The binder covers a patch where an acidic strand and loop run beside a helix bearing charged and aromatic side chains. This surface belongs to the molybdopterin synthase sulfur carrier subunit from Fervidicoccus.

Target sequence: MGADALKIRIRAFGLVKDLTGWDEKEEEVEDDLSVGELMRRIEFYYMRGARSEGLIVLVNGKRAPENQALKEGDEVAIIPPPSGG

Starting minibinder, 87 residues: MEEEIKEKVEEIVEEYYEELRELAEKVAEIQLSGEEPHVPMEPFLKIYRLVKKYFPDASKEERREAKDLIEDYFFEILEEVKEELKQ

In silico complex, binder last:
């Protein structure tokens, strides 16, 4: 029934949490969705052109390249850049 | 090759316009109401499934291109629906 979809867990921190309205959410996504594609989707739905540069994305606690494919059960943490820069 | 993907995407969007529009209506209602905190991922899964159906032998890169193009059309439909709902 969801053989072409993955369940992942997304954790939002700081500004990202403020914009999304949640701090943790399970989502069903495409089974070949990349980190970069997920982030563009999150930016579109929740951030609407707000500053997305410098967001730190961790997959299971490790930084992941944009083209890394997500896997069933992955935990994706989206962390805003440090203020003060 | 890119022209072939574009032409096929246009055919898919025309054929599935009503379904895409229904999904856009759901998203638009959520975005304009402000009452629901989540935004559904259903449109993206639908688009992905359309790409797999109509581009079964394409490379990952070709399928991603097709998916991006259909998503662009979906966003255009979404804006159109949002304008209609503001009346």
């Amino acid at each position: 029934m969801g053989a072409d979809a993955l369940k992942i867990r997304i954790r939002a921190f700081g500004l990202v949490k403020d914009l999304t309205g949640w701090d943790e959410k399970e989502e069903e996504v495409e089974d070949d969705l990349s980190v970069g594609e997920l982030m563009r989707r999150i930016e579109f739905y929740y951030m609407r052109g707000a500053r997305s540069e410098g967001l730190i994305v961790l997959v299971n606690g490790k930084r992941a390249p944009e083209n890394q494919a997500l896997k069933e059960g992955d935990e994706v943490a989206i962390i805003p850049p440090p203020s003060g820069g | 090759m890119e022209e072939e993907i574009k032409e096929k995407v246009e055919e898919i969007v025309e054929e599935y316009y009503e379904e895409l529009r229904e999904l856009a209506e759901k998203v638009a209602e959520i975005q304009l109401s402000g009452e629901e905190p989540h935004v559904p991922m259903e449109p993206f899964l639908k688009i992905y499934r359309l790409v797999k159906k109509y581009f079964p032998d394409a490379s990952k890169e070709e399928r991603r291109e097709a998916k991006d193009l259909i998503e662009d059309y979906f966003f255009e439909i979404l804006e159109e629906v949002k304008e209609e709902l503001k009346q």

All structures and binding outcomes here are computational estimates, and none has been measured.

At the start, a binder loop lies against target Tyr45 and Tyr46, helix 2 crosses the acidic strand, and helix 3 faces target Glu37 and Phe44. Each mutant is made from the current lead, the best design so far. Residues belong to the binder unless marked as the target's.

Q: What happens on swapping glutamate 36 to leucine in the loop?

A: The mutant scores about level with the current lead and is set aside. Glu36 has no steady target contact to lose, and Leu36 cannot be placed reliably.

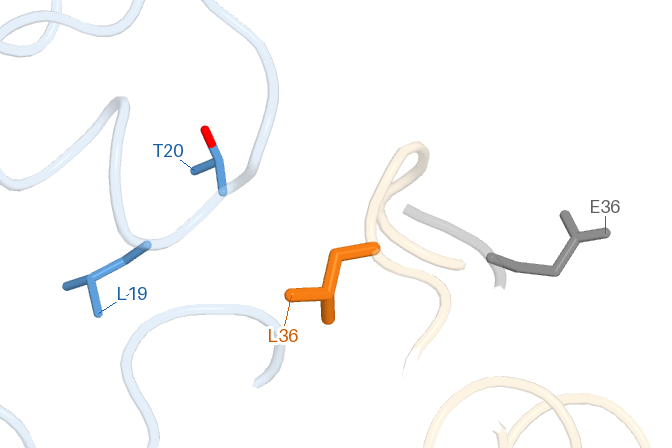
Glutamate 36 to leucine, overlaid on the earlier pose near target Leu19 and Thr20, with the old side chain gray, the new one orange and target residues blue. In every panel, a dashed line is a polar contact in that particular model; only those that persist from model to model count as bonds in the text.

Q: How about valine 39 to isoleucine in the loop, with arginine 49 to histidine in helix 2?

A: This pair scores below the current lead and is dropped. Val39 rests against target Tyr45 and Tyr46, while Arg49 forms a salt bridge with target Asp4. Mostly neutral histidine would probably give up that bridge, but the new pose is uncertain and neither swap is isolated.

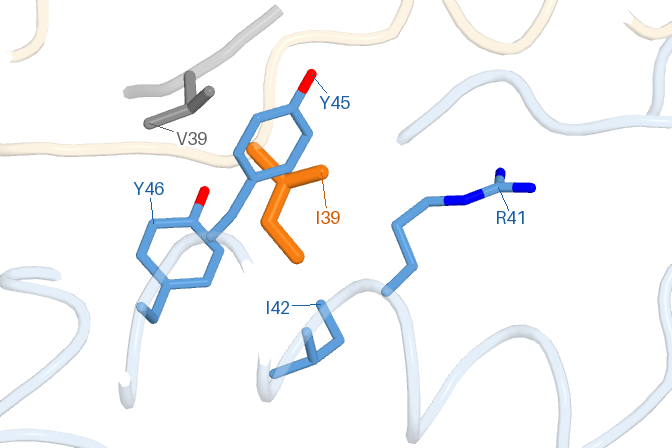
Valine 39 to isoleucine, overlaid on the earlier pose beside target Arg41, Ile42, Tyr45 and Tyr46.

Q: And valine 39 to phenylalanine, with lysine 52 to leucine in helix 2?

A: The score is about the same, so the current lead stays. Lys52 only grazes target Asp4 and Asp31. Without a dependable pose, it is unclear whether Phe39 keeps valine's contacts with the target tyrosines.

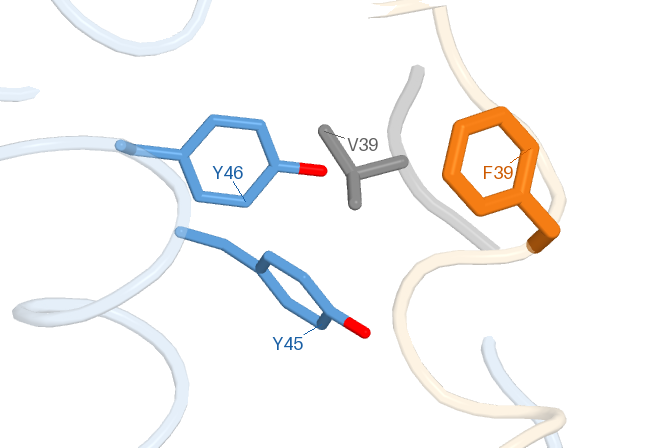
Valine 39 to phenylalanine, overlaid on the earlier pose beside target Tyr45 and Tyr46.

Q: What does phenylalanine 44 to histidine do in helix 2?

A: It scores above the current lead and replaces it. Both rings lie against target Arg41 and Tyr45, but histidine also hydrogen-bonds to that tyrosine, which plausibly explains the gain. Elsewhere, Lys67 settles against target Glu30 and loses its bridge to target Glu37, while Val39 and Pro40 lose contacts with target Tyr45.

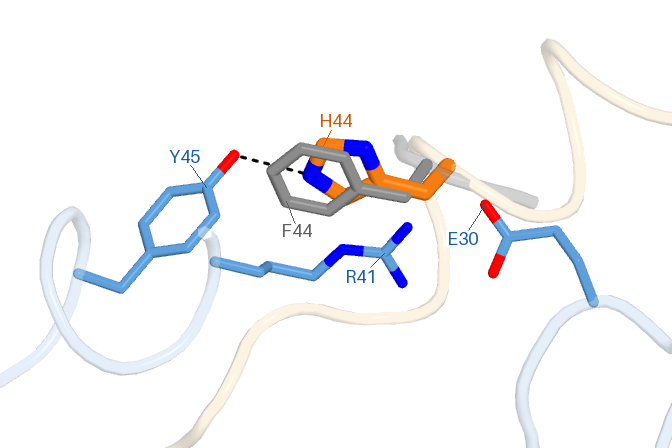
Phenylalanine 44 to histidine, with target Glu30, Arg41 and Tyr45.

Q: How do arginine 64 to alanine and lysine 67 to phenylalanine fare in helix 3?

A: Together they score below the current lead and are discarded. Arg64 pairs with target Glu37, and Lys67 with target Glu30. The mutant's pose is unresolved, but removing positive charges opposite an acidic patch is a likely cost.

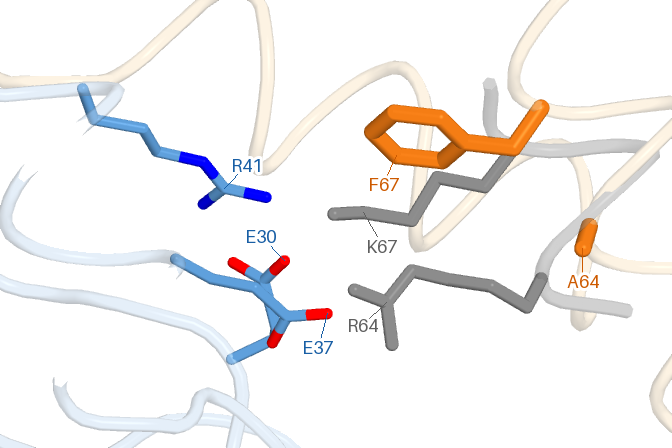
Arginine 64 to alanine and lysine 67 to phenylalanine, with target Glu30, Glu37 and Arg41.

Q: What comes of glutamate 36 to valine?

A: It scores on a par with the current lead and is not kept. Glu36 brushes target Gly21 and Trp22; valine sits more firmly against that glycine, with no evident benefit.

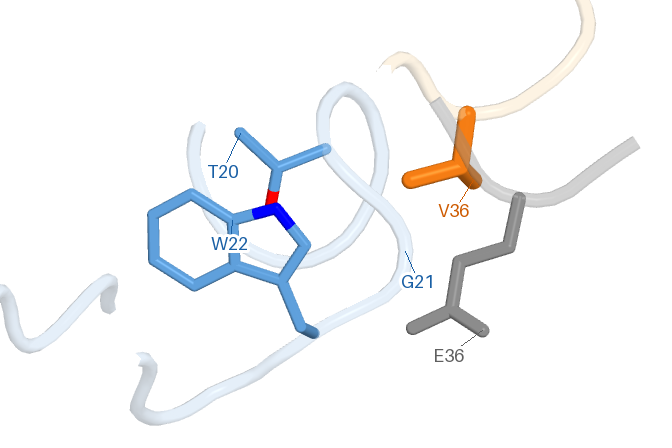
Glutamate 36 to valine, near target Thr20, Gly21 and Trp22.

Q: What if the swap is lysine 67 to glutamate?

A: The mutant scores below the current lead, so lysine stays. Lys67 sits near the like charge of target Arg41 but forms a salt bridge with target Glu30. Reversing its charge probably turns that bridge into repulsion, although no reliable pose confirms this.

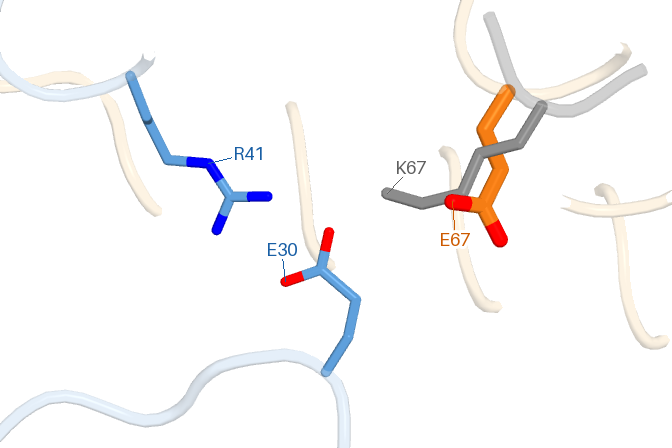
Lysine 67 to glutamate, with target Glu30 and Arg41.

Q: Where do glutamine 31 to histidine in helix 1 and phenylalanine 74 to tyrosine in helix 3 leave the design?

A: It scores roughly level, and neither swap is kept. His31 leans on target Tyr45, which Gln31 only skims, as does either ring at 74. Leu78 gains contact with target Phe44, while His38 loses a backbone hydrogen bond to target Tyr46.

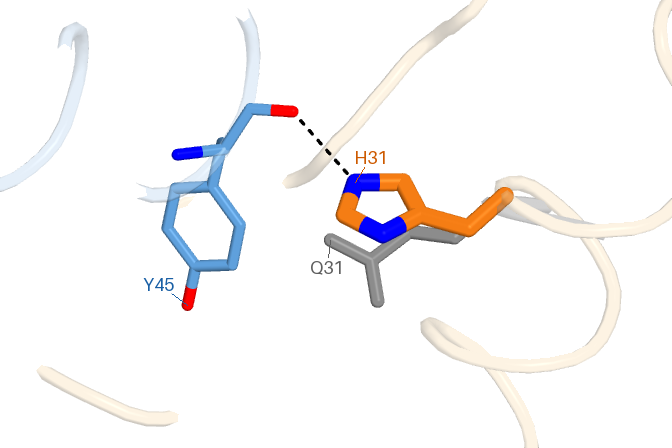
Glutamine 31 to histidine, beside target Tyr45.

Q: What about valine 27 to isoleucine in helix 1, with phenylalanine 75 to alanine in helix 3?

A: This mutant scores much like the current lead, which stands. Ile27 does not hold valine's contact with target Tyr45, while Ala75 still meets target Phe44 despite losing the ring.

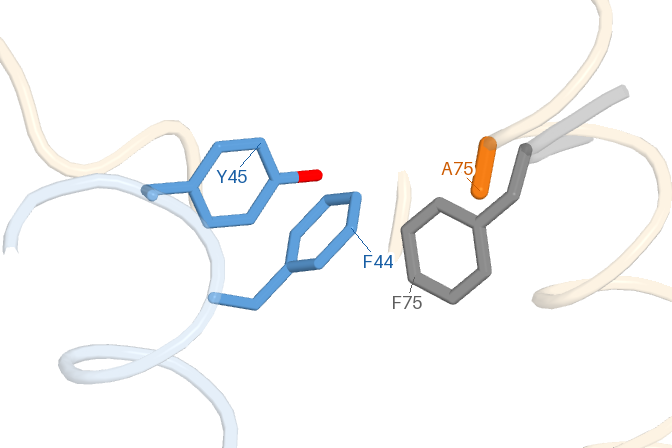
Phenylalanine 75 to alanine, with target Phe44 and Tyr45.

Q: How does valine 39 to isoleucine fare alongside aspartate 68 to asparagine in helix 3?

A: The pair scores above the current lead and is carried forward. The pose shifts: Val39 touches target Trp22, Ile42 and Tyr46, whereas Ile39 nestles among target Glu27, Arg41, Tyr45 and Tyr46. Asp68 has no steady partner, but Asn68 hydrogen-bonds to target Arg40, and Lys67 regains target Glu37. Isoleucine also appears in an earlier losing pair, so its value may depend on context.

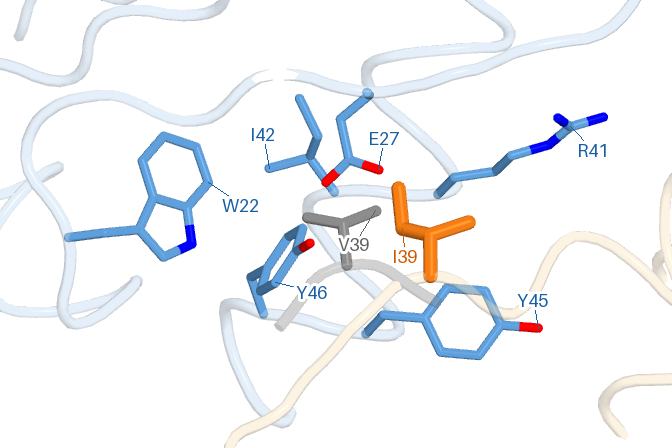
Valine 39 to isoleucine, among target Trp22, Glu27, Arg41, Ile42, Tyr45 and Tyr46.

Q: What follows from leucine 45 to tyrosine in helix 2, with arginine 64 to histidine?

A: Scoring above the current lead, this mutant takes over. Leu45 makes no lasting contact, but the longer tyrosine reaches target Asp4, Ala5 and Glu30. His64 gives up arginine's salt bridges to target Asp32 and Glu37, yet touches both and hydrogen-bonds to the latter. The added packing may outweigh the lost charge.

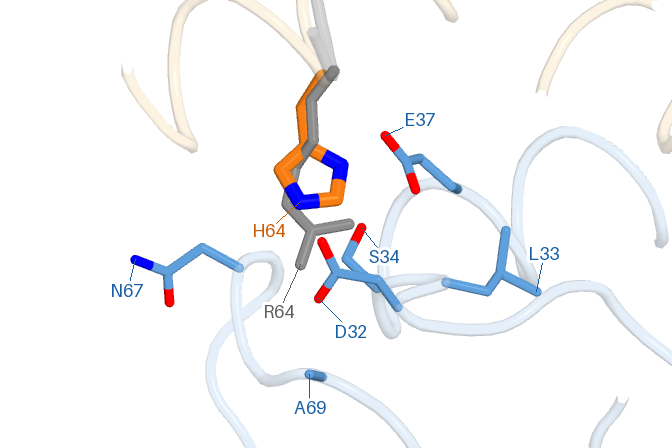
Arginine 64 to histidine, near target Asp32, Leu33, Ser34 and Glu37.

Q: What is the effect of lysine 6 to arginine in helix 1?

A: The score hardly moves, and the current lead remains. Neither side chain makes steady contact with the target.

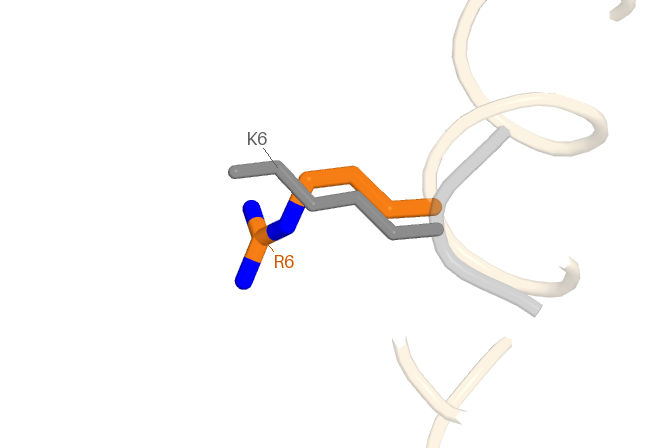
Lysine 6 to arginine, with no target residue close enough to draw.

Q: How do glutamate 36 to leucine and proline 37 to histidine in the loop combine with histidine 64 to arginine?

A: They score above the current lead, and all are kept. Unlike Glu36, Leu36 lies against target Tyr45. His37 trades proline's contact with target Tyr46 for a backbone hydrogen bond to target Lys25, and Arg64 restores its salt bridges. His38 and Ile39 add hydrogen bonds to target Glu26 and Glu27. Removing proline may let the loop follow the target strand, though no single swap can take the credit.

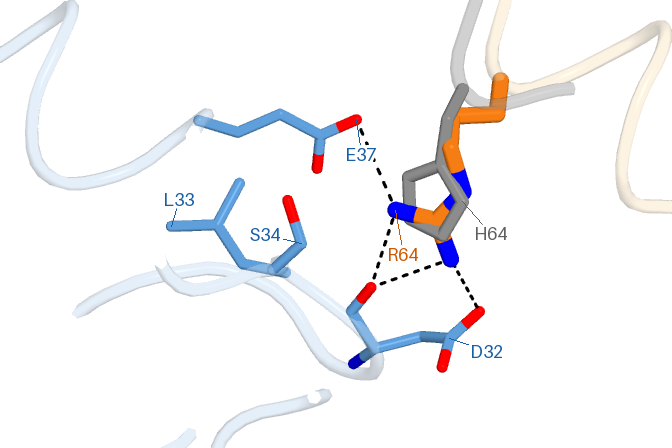
Histidine 64 to arginine, with target Asp32, Leu33, Ser34 and Glu37.

Q: What happens with histidine 37 to arginine and isoleucine 39 to valine?

A: The mutant scores below the current lead and is dropped. The backbone hydrogen bonds survive, but the smaller Val39 no longer reaches target Arg41, and Phe75 loses target Arg40 and Arg41. Looser packing may be responsible, though Arg37 could contribute.

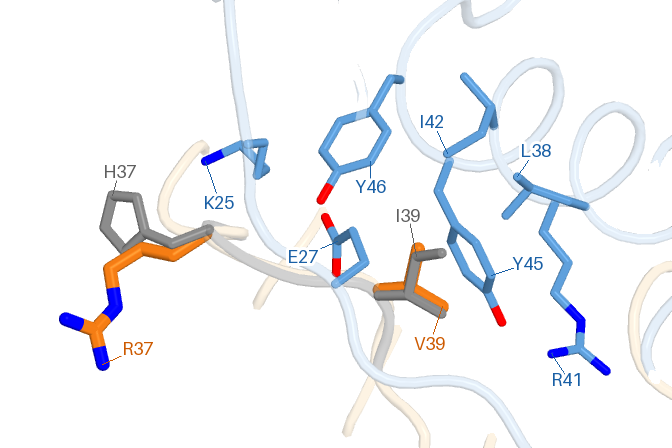
Histidine 37 to arginine and isoleucine 39 to valine, near target Lys25, Glu27, Arg41, Tyr45 and Tyr46.

Q: And lysine 67 to glutamate with leucine 78 to methionine, both in helix 3?

A: This pair scores far below the current lead and is discarded. Lys67 now bridges target Glu30 and Glu37, while Leu78 touches target Tyr45. Neither replacement can be placed with confidence, but the earlier loss from Glu67 alone points to charge repulsion.

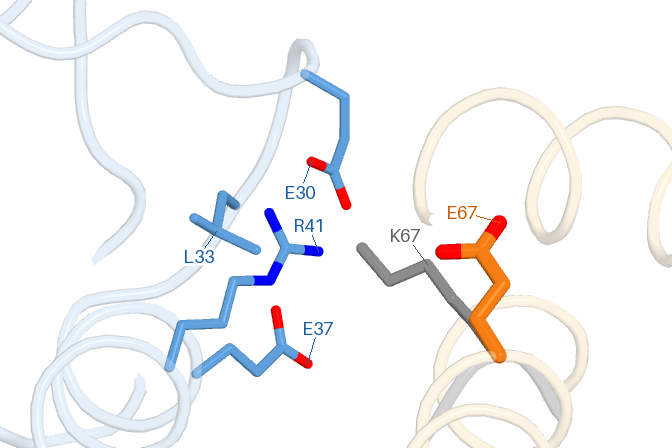
Lysine 67 to glutamate, overlaid on the earlier pose near target Glu30, Leu33, Glu37 and Arg41.

Q: What do tyrosine 45 to tryptophan in helix 2 and glutamate 79 to arginine in helix 3 bring?

A: The mutant scores above the current lead and succeeds it. The binder's tyrosine, by now hydrogen-bonded to target Glu28, gives way to a ring system spanning target Asp4, Ala5, Glu28, Val29 and Glu30. Tyr48 gains a hydrogen bond to target Asp31, and Lys52 a salt bridge to target Asp4. Arg79 only grazes target Phe44, where Glu79 makes firmer contact, so tryptophan seems the likelier contributor, though it is not tested alone.

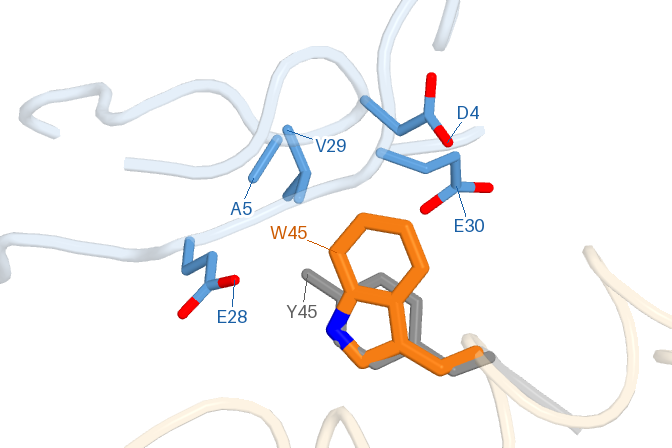
Tyrosine 45 to tryptophan, with target Asp4, Ala5, Glu28, Val29 and Glu30.

Q: How does histidine 44 to phenylalanine fare in this setting?

A: It scores below the current lead, so histidine stays. Phe44 contacts target Met1 and Glu30 instead of target Arg41 and Tyr45, and Trp45 loses target Asp4, Ala5 and Glu30. Histidine's hydrogen bond may help position helix 2.

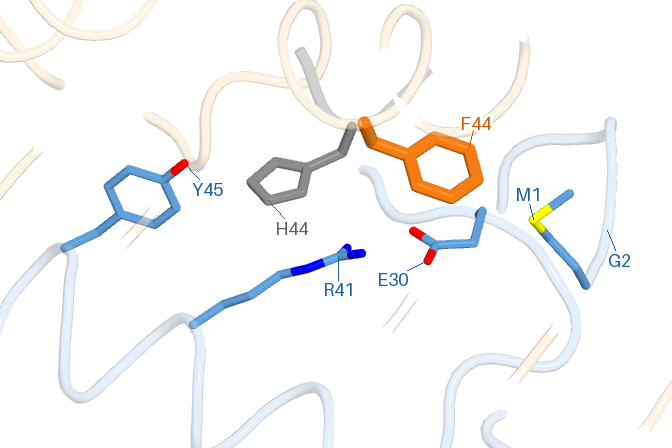
Histidine 44 to phenylalanine, with target Met1, Glu30, Arg41 and Tyr45.

Q: What about histidine 44 to serine?

A: Serine scores far below the current lead and is not kept. It scarcely reaches target Glu30 and Arg41, the bond to target Tyr45 disappears, and Trp45 sheds the same contacts. Polarity without a ring's reach appears insufficient.

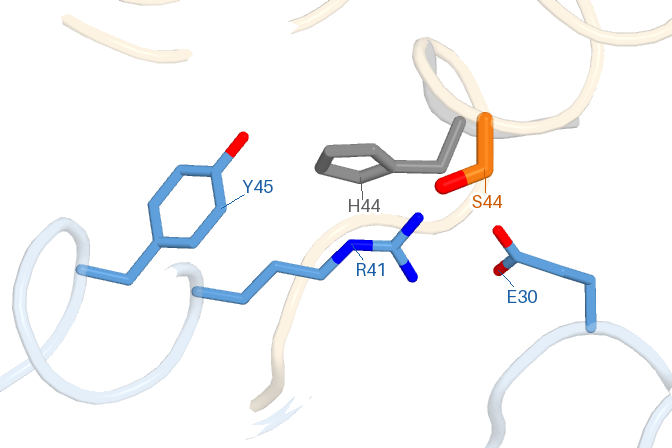
Histidine 44 to serine, with target Glu30, Arg41 and Tyr45.

Q: What results from leucine 36 to tyrosine, phenylalanine 75 to isoleucine and leucine 78 to threonine?

A: They score about even with the current lead, which stays. Tyr36 adds target Tyr46 to leucine's contact, while Ile75 keeps target Phe44 but loses target Arg40, Arg41 and Tyr45. Thr78 still meets target Phe44, and Gln31 loses its hydrogen bond to the backbone of target Tyr45. Gains and losses may cancel.

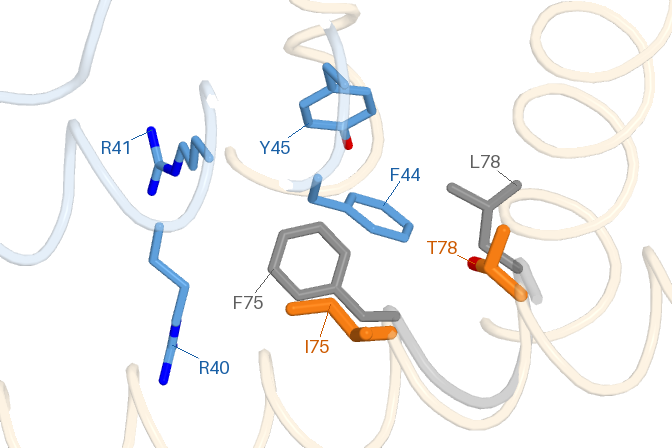
Phenylalanine 75 to isoleucine and leucine 78 to threonine, with target Arg40, Arg41, Phe44 and Tyr45.

The best design overall carries Leu36, His37, Ile39, His44, Trp45, Asn68 and Arg79. It scores far above the start, and its interface is predicted with confidence.

Final sequence: MEEEIKEKVEEIVEEYYEELRELAEKVAEIQLSGELHHIPMEPHWKIYRLVKKYFPDASKEERREAKNLIEDYFFEILREVKEELKQ

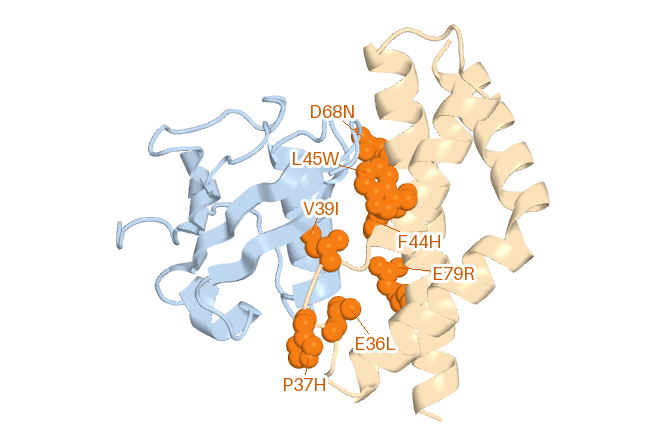
The final complex, with the target pale blue, the binder pale orange and side chains that differ from the start as orange spheres.

For this target, the predictions favor a ring that can hydrogen-bond at binder position 44, where histidine meets target Arg41 and Tyr45. With less certainty, because the swaps come in groups, they favor a broad aromatic at 45 over the target strands, isoleucine at 39 against the target tyrosines, and a loop that hydrogen-bonds along target Lys25 to Glu27.

In helix 3, they favor lysine at 67 facing target Glu30 and Glu37, a hydrogen-bond donor such as arginine or histidine at 64, and possibly asparagine at 68 beside target Arg40. Positions 6, 36 and 75 appear tolerant. The changes to avoid are glutamate at 67, removing the polar side chains at 64 and 67 together, and replacing His44 with phenylalanine or, especially, serine.